# Reading a minibinder interface on a VapC toxin

The target, a bacterial VapC family toxin from a type II toxin-antitoxin system, posed a problem of mixed chemistry. The site put greasy helical side chains beside charged groups and exposed backbone, so a binder had to cover the former without stranding the latter. All structures and binding effects here were computed, not measured in a laboratory.

Target sequence: MEAILDTCTLIWLCCEPKNLSLKATETIDSVENSLSVSHVSIWEMALKQRSGKMVFPKPLRRWIFEQRAIWRFEWIPISLDHILRTTELPDHHNDPFDRLLIAQALKENIPIITPDVYIRQYPVETIW

Starting 83-residue minibinder: MLPAFIDPNLNYLGVVEDRARDPEDRRRLRSVGERLRELRAQEDIDLREALRVFEEYKELALKYGAYRFAQVIQYAIEEVERQ

Predicted complex (target, then binder):
């Protein structure tokens, strides 16, 4: 099974994995599952680093590629179709990063590992 | 890449500890944590000790169902061996 880590889940996996739910850690720990991270999450992290809302122990570029080498997750790039699909989503969630992540998950038919209850209002499978 | 593996291994230790029901294994995991912190503080990491710590940690991770994380530990072992 493939699963997308949302931004919060990615940060917790890398930095504070005790914050992950039991179901999230069991899903992540299953070697039969492949883990994916959207470029949307990296964009969100970059913006929050610039605004001072997130701090990383080294430059984000180096940190991200190290985490990928460690956890072996795969990228989901942003496509034009992903962007256009956000305009078609119901207004259950206002965060533009989460809306784009939901659009990607729906397009690719992939569940999201996320603690966010607002994402559950969409026809996307969530794991927590 | 070897120094980059230490913090992820320390960070996940709590997940493995929470699964460990055997008091002896919980003590071993606490020791793993202490030894990893000592390695992190070294300018030139003691490679023989790093290998011993990662091998013990991998055994405990597998015992308590942290199978992907055991692969993460294995990547650390391979990085030690490349030094």
């Amino acid at each position: 099974m493939e699963a997308i880590l949302d931004t919060c889940t990615l940060i917790w996996l890398c930095c504070e994995p005790k914050n992950l739910s039991l179901k999230a850690t069991e899903t992540i720990d299953s070697v039969e599952n492949s883990l994916s991270v959207s470029h949307v999450s990296i964009w969100e992290m970059a913006l929050k680093q610039r605004s001072g809302k997130m701090v990383f122990p080294k430059p984000l570029r180096r940190w991200i590629f190290e985490q990928r080498a460690i956890w072996r997750f795969e990228w989901i790039p942003i496509s034009l179709d992903h962007i256009l699909r956000t305009t078609e989503l119901p207004d259950h969630h206002n965060d533009p990063f989460d809306r784009l992540l939901i659009a990607q998950a729906l397009k690719e038919n992939i569940p999201i590992i996320t603690p966010d209850v607002y994402i559950r209002q969409y026809p996307v499978e969530t794991i927590w | 890449m070897l120094p980059a593996f230490i913090d992820p291994n320390l960070n996940y230790l709590g997940v493995v500890e929470d699964r460990a029901r055997d008091p002896e294994d919980r003590r071993r995991l606490r020791s793993v944590g202490e030894r990893l912190r000592e390695l992190r503080a070294q300018e030139d990491i003691d490679l023989r000790e790093a290998l011993r710590v990662f091998e013990e940690y991998k055994e405990l991770a597998l015992k308590y169902g942290a199978y992907r994380f055991a692969q993460v530990i294995q990547y650390a072992i391979e990085e030690v061996e490349r030094q």

The binder met the target mainly through helices 1 and 4. Each variant was built on the template, meaning the best design up to that point.

## V32→I and Y67→G

Set against the starting design, the V32→I, Y67→G variant was a stronger predicted binder. Position 32, in helix 2, stayed off the target. In helix 4, Y67 had only grazed target D29 and V31, whereas glycine made a backbone-to-backbone hydrogen bond with D29. Removing the ring may have let the main chains approach, though neither mutation was tested alone. Both entered the template.

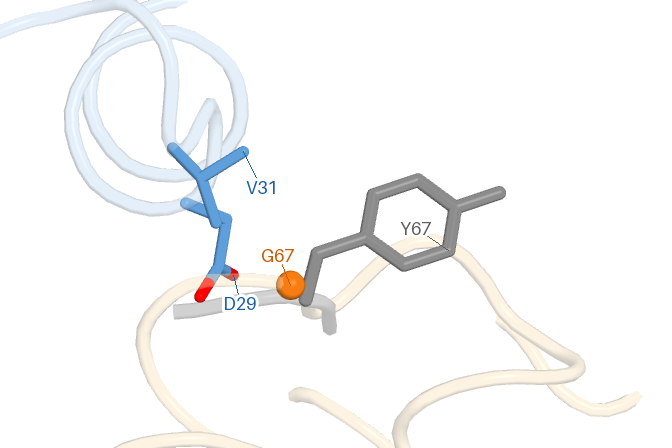
Y67→G beside target D29 and V31, with the old side chain gray, the new one orange and target residues blue. The close-ups each come from a single predicted structure, whose polar contacts are dashed; the description keeps to bonds found in a majority of the models.

## R19→L, R68→K and Y75→W

For R19→L, R68→K and Y75→W, the model expected binding to fall sharply. Leucine in helix 1 could not replace R19's hydrogen bond to target T25 or its salt bridge with D29. In helix 4, R68 had hydrogen-bonded to the target backbone at I28, S30 and N33; of those, lysine kept only N33. The binder's W75 added contact with target I70, but the polar losses probably outweighed it.

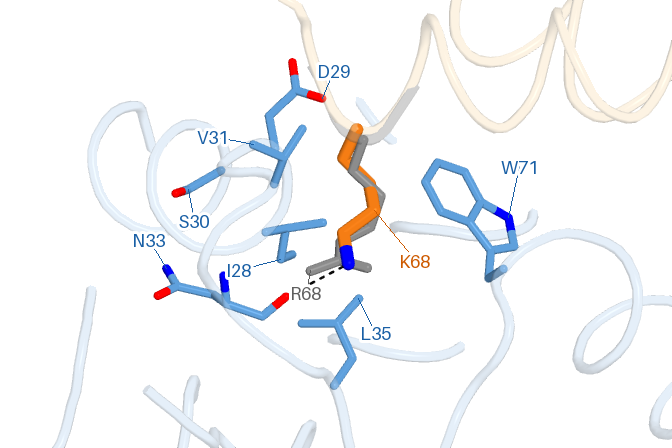
R68→K among target I28, D29, S30, N33 and W71.

## M1→N, R19→K and R68→W

With M1→N, R19→K and R68→W, the predicted grip was far looser than before. The N-terminal asparagine gained a hydrogen bond to target E66, but K19 lost hold of the target despite keeping its charge. W68 lay against target W71 and R72 and bonded to the I70 backbone, abandoning arginine's side-chain hydrogen bonds. Arginine's reach and forked tip seemed hard to replace.

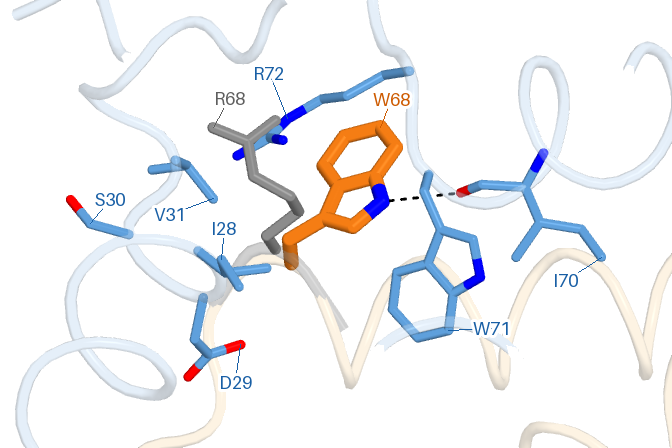
R68→W near target D29, I70, W71 and R72.

## A4→V, R19→L and F69→H

Against the template, A4→V, R19→L and F69→H likely lost heavily on binding. V4, in helix 1, settled against target E66, while H69, in helix 4, gave up phenylalanine's contact with target W71. L19 again left target T25 and D29 without their arginine partner, making it a recurring suspect.

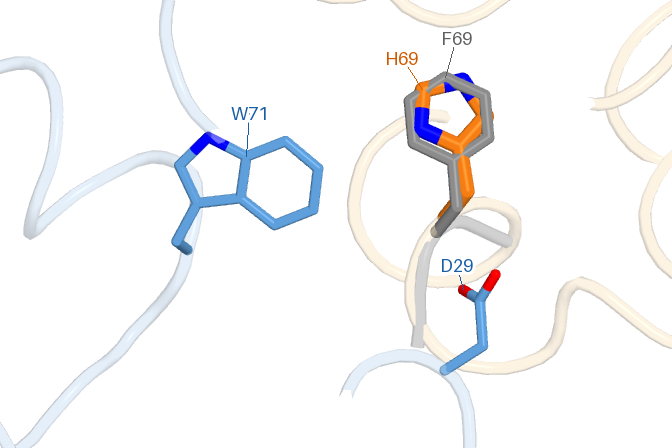
F69→H beside target D29 and W71.

## Y12→R, A66→S and Y75→M

Introduced together, Y12→R, A66→S and Y75→M greatly impaired predicted binding. Y12, in helix 1, had rested against target P17 and W71 while hydrogen-bonding to D29. Arginine formed a salt bridge with D29 but left W71, suggesting that charge was a poor trade for the ring. Loop residue 66 remained marginal, and M75 only brushed target R72, where tyrosine had sat firmly.

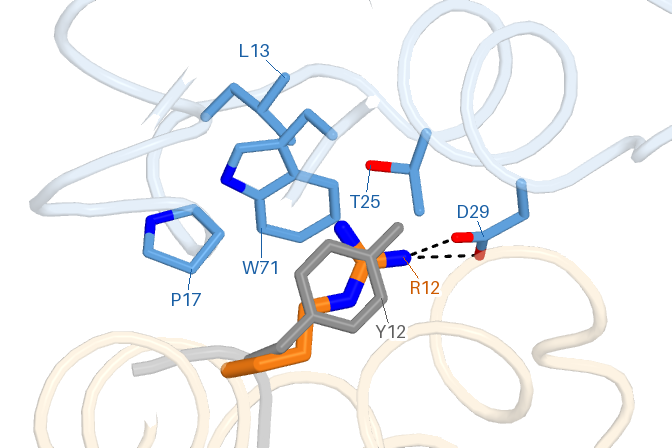
Y12→R near target P17, D29 and W71.

## R68→T and Q71→W

For R68→T and Q71→W, the computed call was much worse. The complex could not be placed reliably, so no new contacts could be read. Threonine was presumably too short to reproduce R68's bonds to the target backbone, although the bulky tryptophan, further along helix 4, may also have interfered.

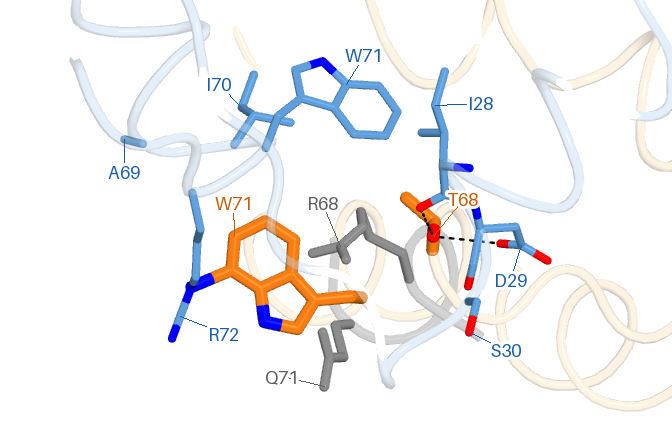
R68→T and Q71→W, with target I28, D29, S30, I70 and W71.

## Y12→S and R68→F

The Y12→S, R68→F variant was predicted to be a much weaker binder than the template. S12 scarcely reached target P17 and lost D29 and W71. F68 nestled against target L13, I28, L35 and W71, but its ring could not donate hydrogen bonds. Hydrophobic contact there apparently could not cover the combined losses.

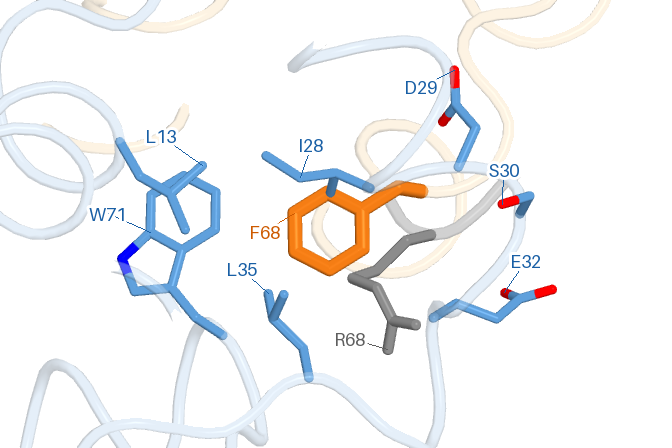
R68→F among target L13, I28, L35 and W71.

## Q71→E

For Q71→E, binding was expected to rise. Glutamine had skimmed target V31, and glutamate sat more closely against it. Elsewhere, the binder's Y12 traded its hydrogen bond to target D29 for one to the L13 backbone, and its N11 let go of target C14 and C15. No salt bridge appeared, so the contacts explained little, but the gain belonged to this mutation alone. It joined the template.

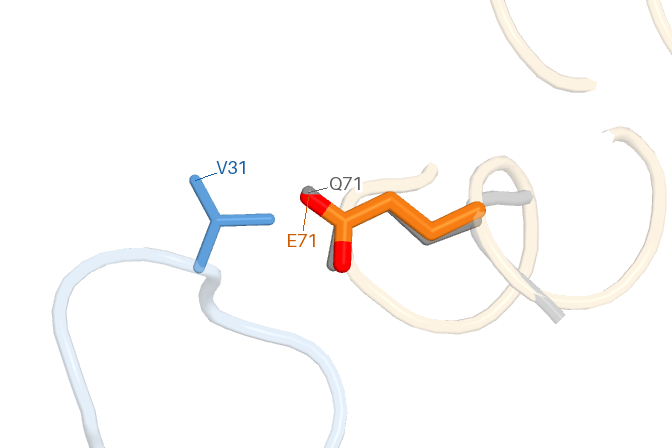
Q71→E beside target V31.

## N9→M, D44→E and F69→L

With N9→M, D44→E and F69→L, the modelled grip was tighter than before. Position 9, in helix 1, and position 44, in a loop, made no lasting contact before or after. L69 surrendered phenylalanine's contacts with target T25, D29 and W71, while the binder's N11 regained target C14 and C15 and its M1 reached I70. A subtle reseating might explain the gain, which no single mutation could claim. All three were carried forward.

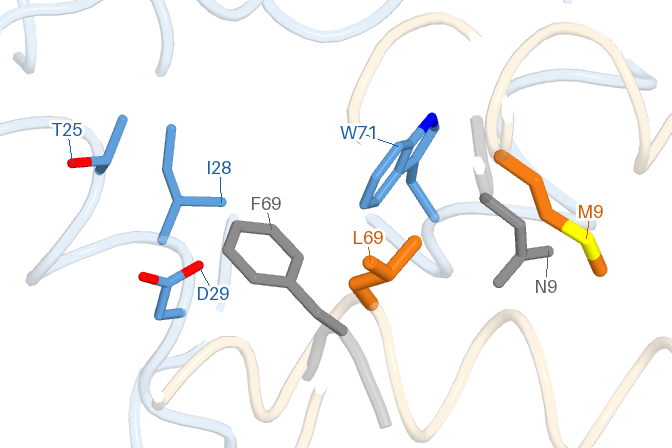
F69→L and N9→M, with target T25, D29 and W71.

## V15→W and Y75→Q

Against the new template, V15→W and Y75→Q likely lost by a wide margin. In helix 1, V15 had fitted against target P17 and K18; tryptophan touched T25 instead. Q75 gained hydrogen bonds to target R72 and the I70 backbone, yet the binder's M1 and P8 both came off I70. The large indole may have displaced helix 1.

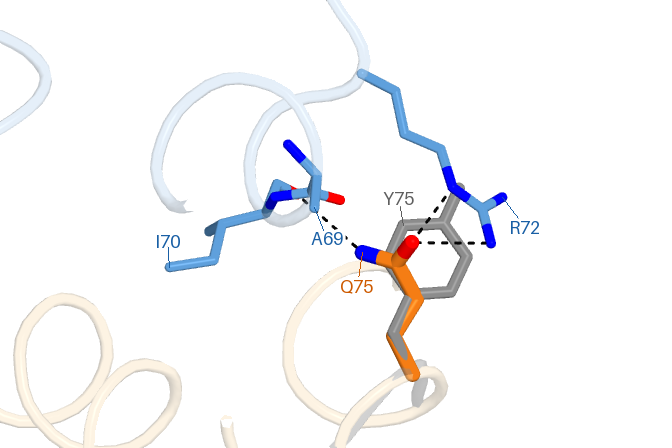
Y75→Q near target A69, I70 and R72.

## E71→L and Y75→D

Together, E71→L and Y75→D had essentially no effect on predicted binding. L71 kept the contact with target V31 and added R72, while D75 replaced tyrosine's packing against R72 with a salt bridge. This edge seemed to accept different chemistries, although opposing effects could have cancelled. The template stayed unchanged.

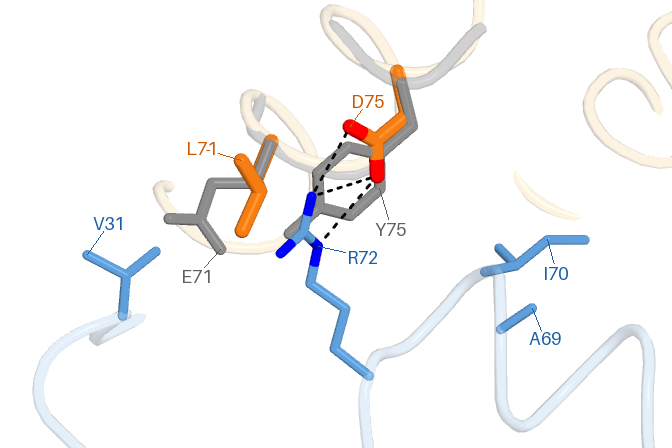
Y75→D and E71→L beside target V31 and R72.

## F5→D, Y12→W and A66→L

For F5→D, Y12→W and A66→L, the prediction was much worse. Aspartate in helix 1 lost F5's hydrophobic contact with target I70. W12 spread onto target L20 and T25 and bonded to the L13 backbone, but dropped tyrosine's hydrogen bond to D29. L66 leaned on D29, and the binder's R19 lost its salt bridge there. Swapping polar partners for greasy ones probably suited that carboxylate poorly.

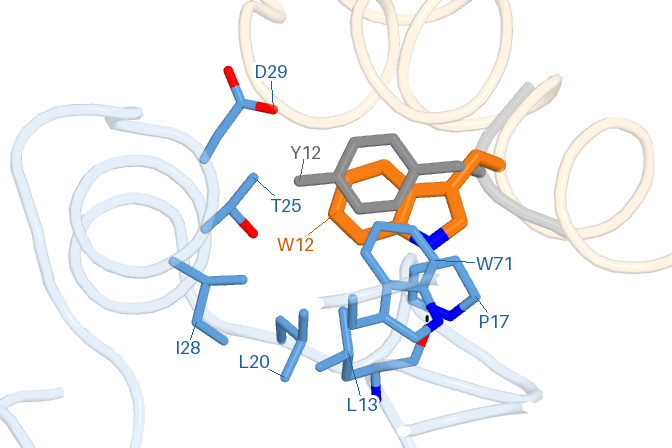
Y12→W among target L13, P17, L20, T25 and W71.

## M1→W and V72→E

Compared with the template, the M1→W, V72→E variant was a far weaker binder in the model. W1 lost methionine's contacts with target E66 and I70. In helix 4, V72 had sat against target I70 and W71, but glutamate kept only I70. Placing a charge on that hydrophobic patch was plausibly costly.

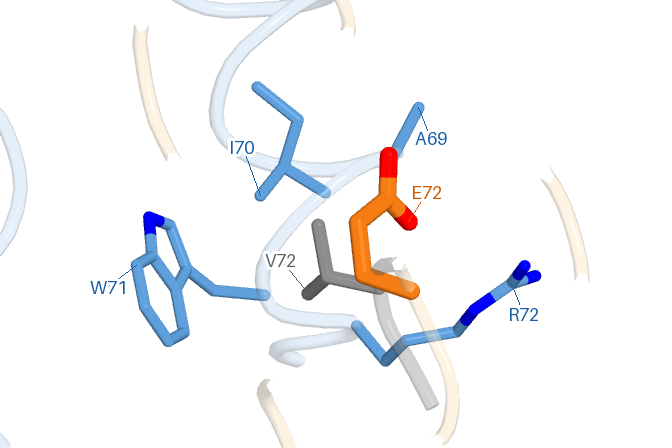
V72→E beside target I70 and W71.

## E71→Y and V72→P

For E71→Y and V72→P, the model expected a steep drop in binding. The binder's Y71 left target V31 for R72, and P72 held target I70 but lost W71. Proline lacks the amide hydrogen that a helix needs, so it may also have distorted helix 4.

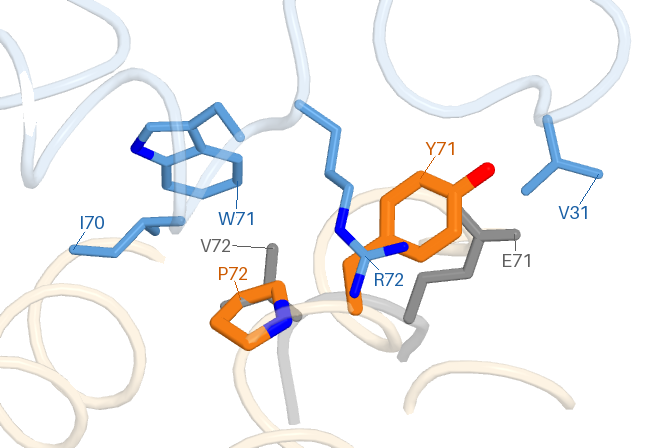
E71→Y and V72→P, with target V31, I70, W71 and R72.

## F5→I, D18→Y and L69→W

The F5→I, D18→Y, L69→W variant had a much looser predicted grip. I5 still touched target I70, but Y18, in helix 1, forfeited aspartate's salt bridge with target K18. W69 reached target D29 and W71, where leucine had been idle. Meanwhile, the binder's M1, N11 and Y12 slipped off target I70, C15 and L13, respectively, hinting that helix 1 had shifted.

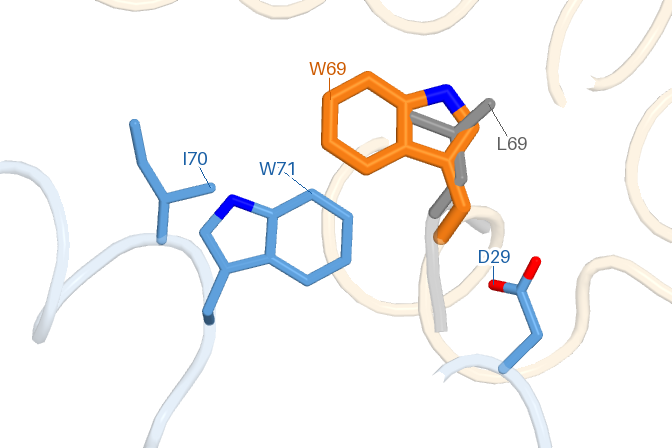
L69→W near target D29, I70 and W71.

## R68→K and Y75→L

Against the template, R68→K and Y75→L likely lost on binding. L75 preserved the contact with target R72. K68 found the target W71 backbone but gave up the bonds to I28, S30 and N33, and the binder's D18 lost its bridge to target K18. The decline was milder than in the earlier K68 variant, perhaps because R19 remained.

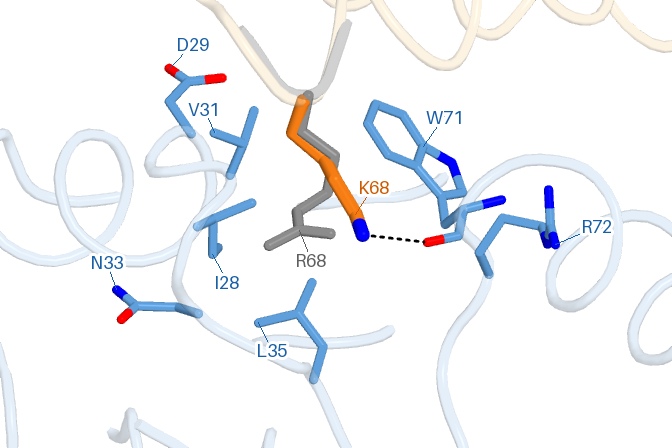
R68→K among target I28, D29, N33, L35 and W71.

## Y12→F, D18→H and L69→R

When introduced, Y12→F, D18→H and L69→R severely impaired modelled binding. Lacking the hydroxyl, F12 lost the hydrogen bond to target D29, and it also left L13 and P17, keeping only W71. H18 dropped the salt bridge with target K18. R69 formed a new one with D29, which apparently could not offset the losses along helix 1.

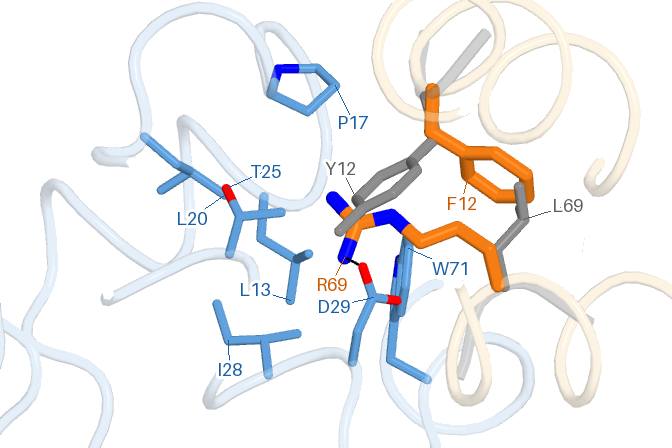
Y12→F and L69→R, with target L13, P17, D29 and W71.

## P8→I and V15→M

For P8→I and V15→M, the computed call was worse. I8, in helix 1, kept proline's contacts with target I70 and W71 and added C14. M15 left target P17 and K18 and only grazed T25 and D29, while the binder's Y12 lost its bond to D29. As with tryptophan, a larger residue at 15 seemed to fit less well than valine.

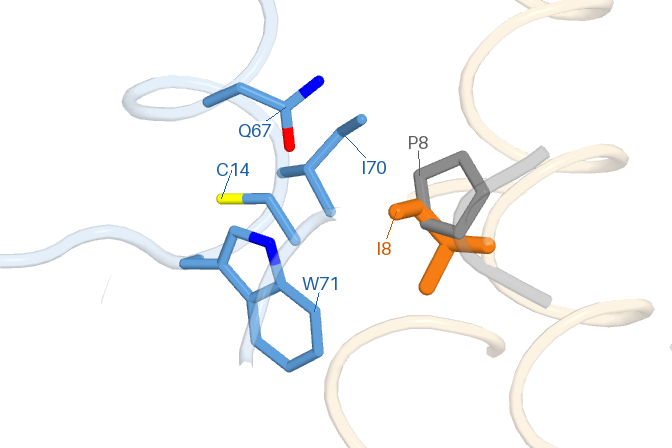
P8→I near target C14, I70 and W71.

## G14→D, R68→E and E71→V

The G14→D, R68→E, E71→V variant was predicted to bind far more weakly than the template. No trustworthy arrangement of the complex emerged. Glutamate at 68 would have faced target D29 and backbone carbonyls with a repelling charge, a plausible cause. The changes at 14, in helix 1 near target K18, and at 71 could not be judged separately.

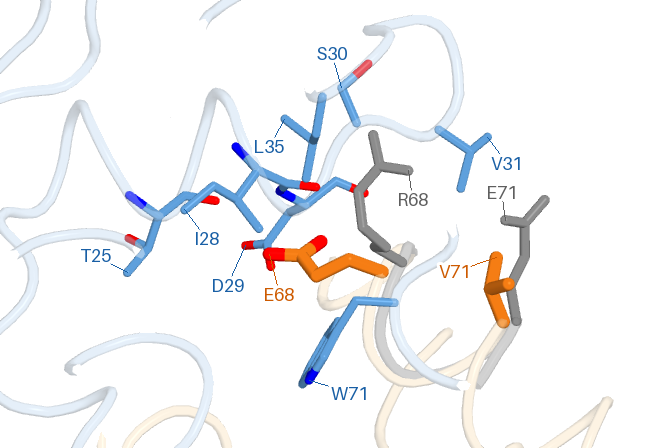
R68→E and E71→V laid onto the template's pose, with target I28, D29, S30, V31 and W71.

## What this target wanted

The best design carried N9→M, V32→I, D44→E, Y67→G, F69→L and Q71→E. It was predicted to bind far better than the start, with a confidently modelled interface.

Final sequence: MLPAFIDPMLNYLGVVEDRARDPEDRRRLRSIGERLRELRAQEEIDLREALRVFEEYKELALKYGAGRLAEVIQYAIEEVERQ

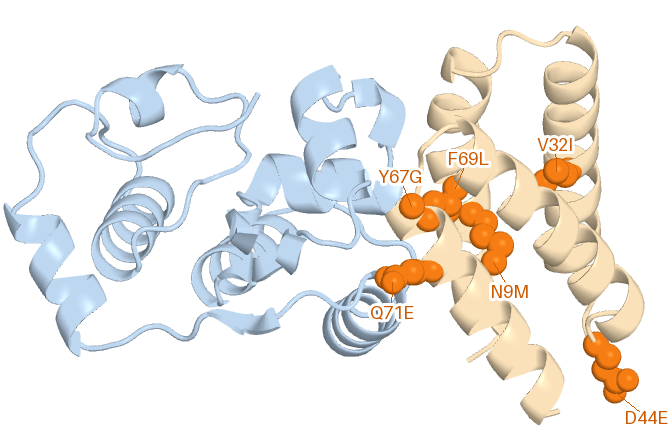
The final complex, with the target pale blue, the binder pale orange and side chains that differ from the start as orange spheres.

Most mutations came in groups, so these preferences remained inferences. Above all, the predictions favored a polar network around target D29. The binder's R68 bonded to the surrounding backbone, R19 supplied a salt bridge, and Y12 offered a hydroxyl while its ring covered target L13, P17 and W71. Every variant replacing one of these fared worse, even with lysine for arginine or phenylalanine for tyrosine. Glycine at 67 accompanied a close backbone pairing with D29.

Beside that network, the predictions favored nonpolar M1, F5, P8 and V72 over target I70 and W71, compact V15 against target P17, and acidic D18 opposite target K18. The binder's N11 added a hydrogen bond to the target C14 backbone. Glutamate beat glutamine at 71, leucine sufficed at 69, and the pairing of L71 with D75 was tolerated.

The changes to avoid, on these predictions, were charge over the hydrophobic patch, bulk at 15, proline at 72, and extra hydrophobic contact bought at the expense of the bonds around target D29.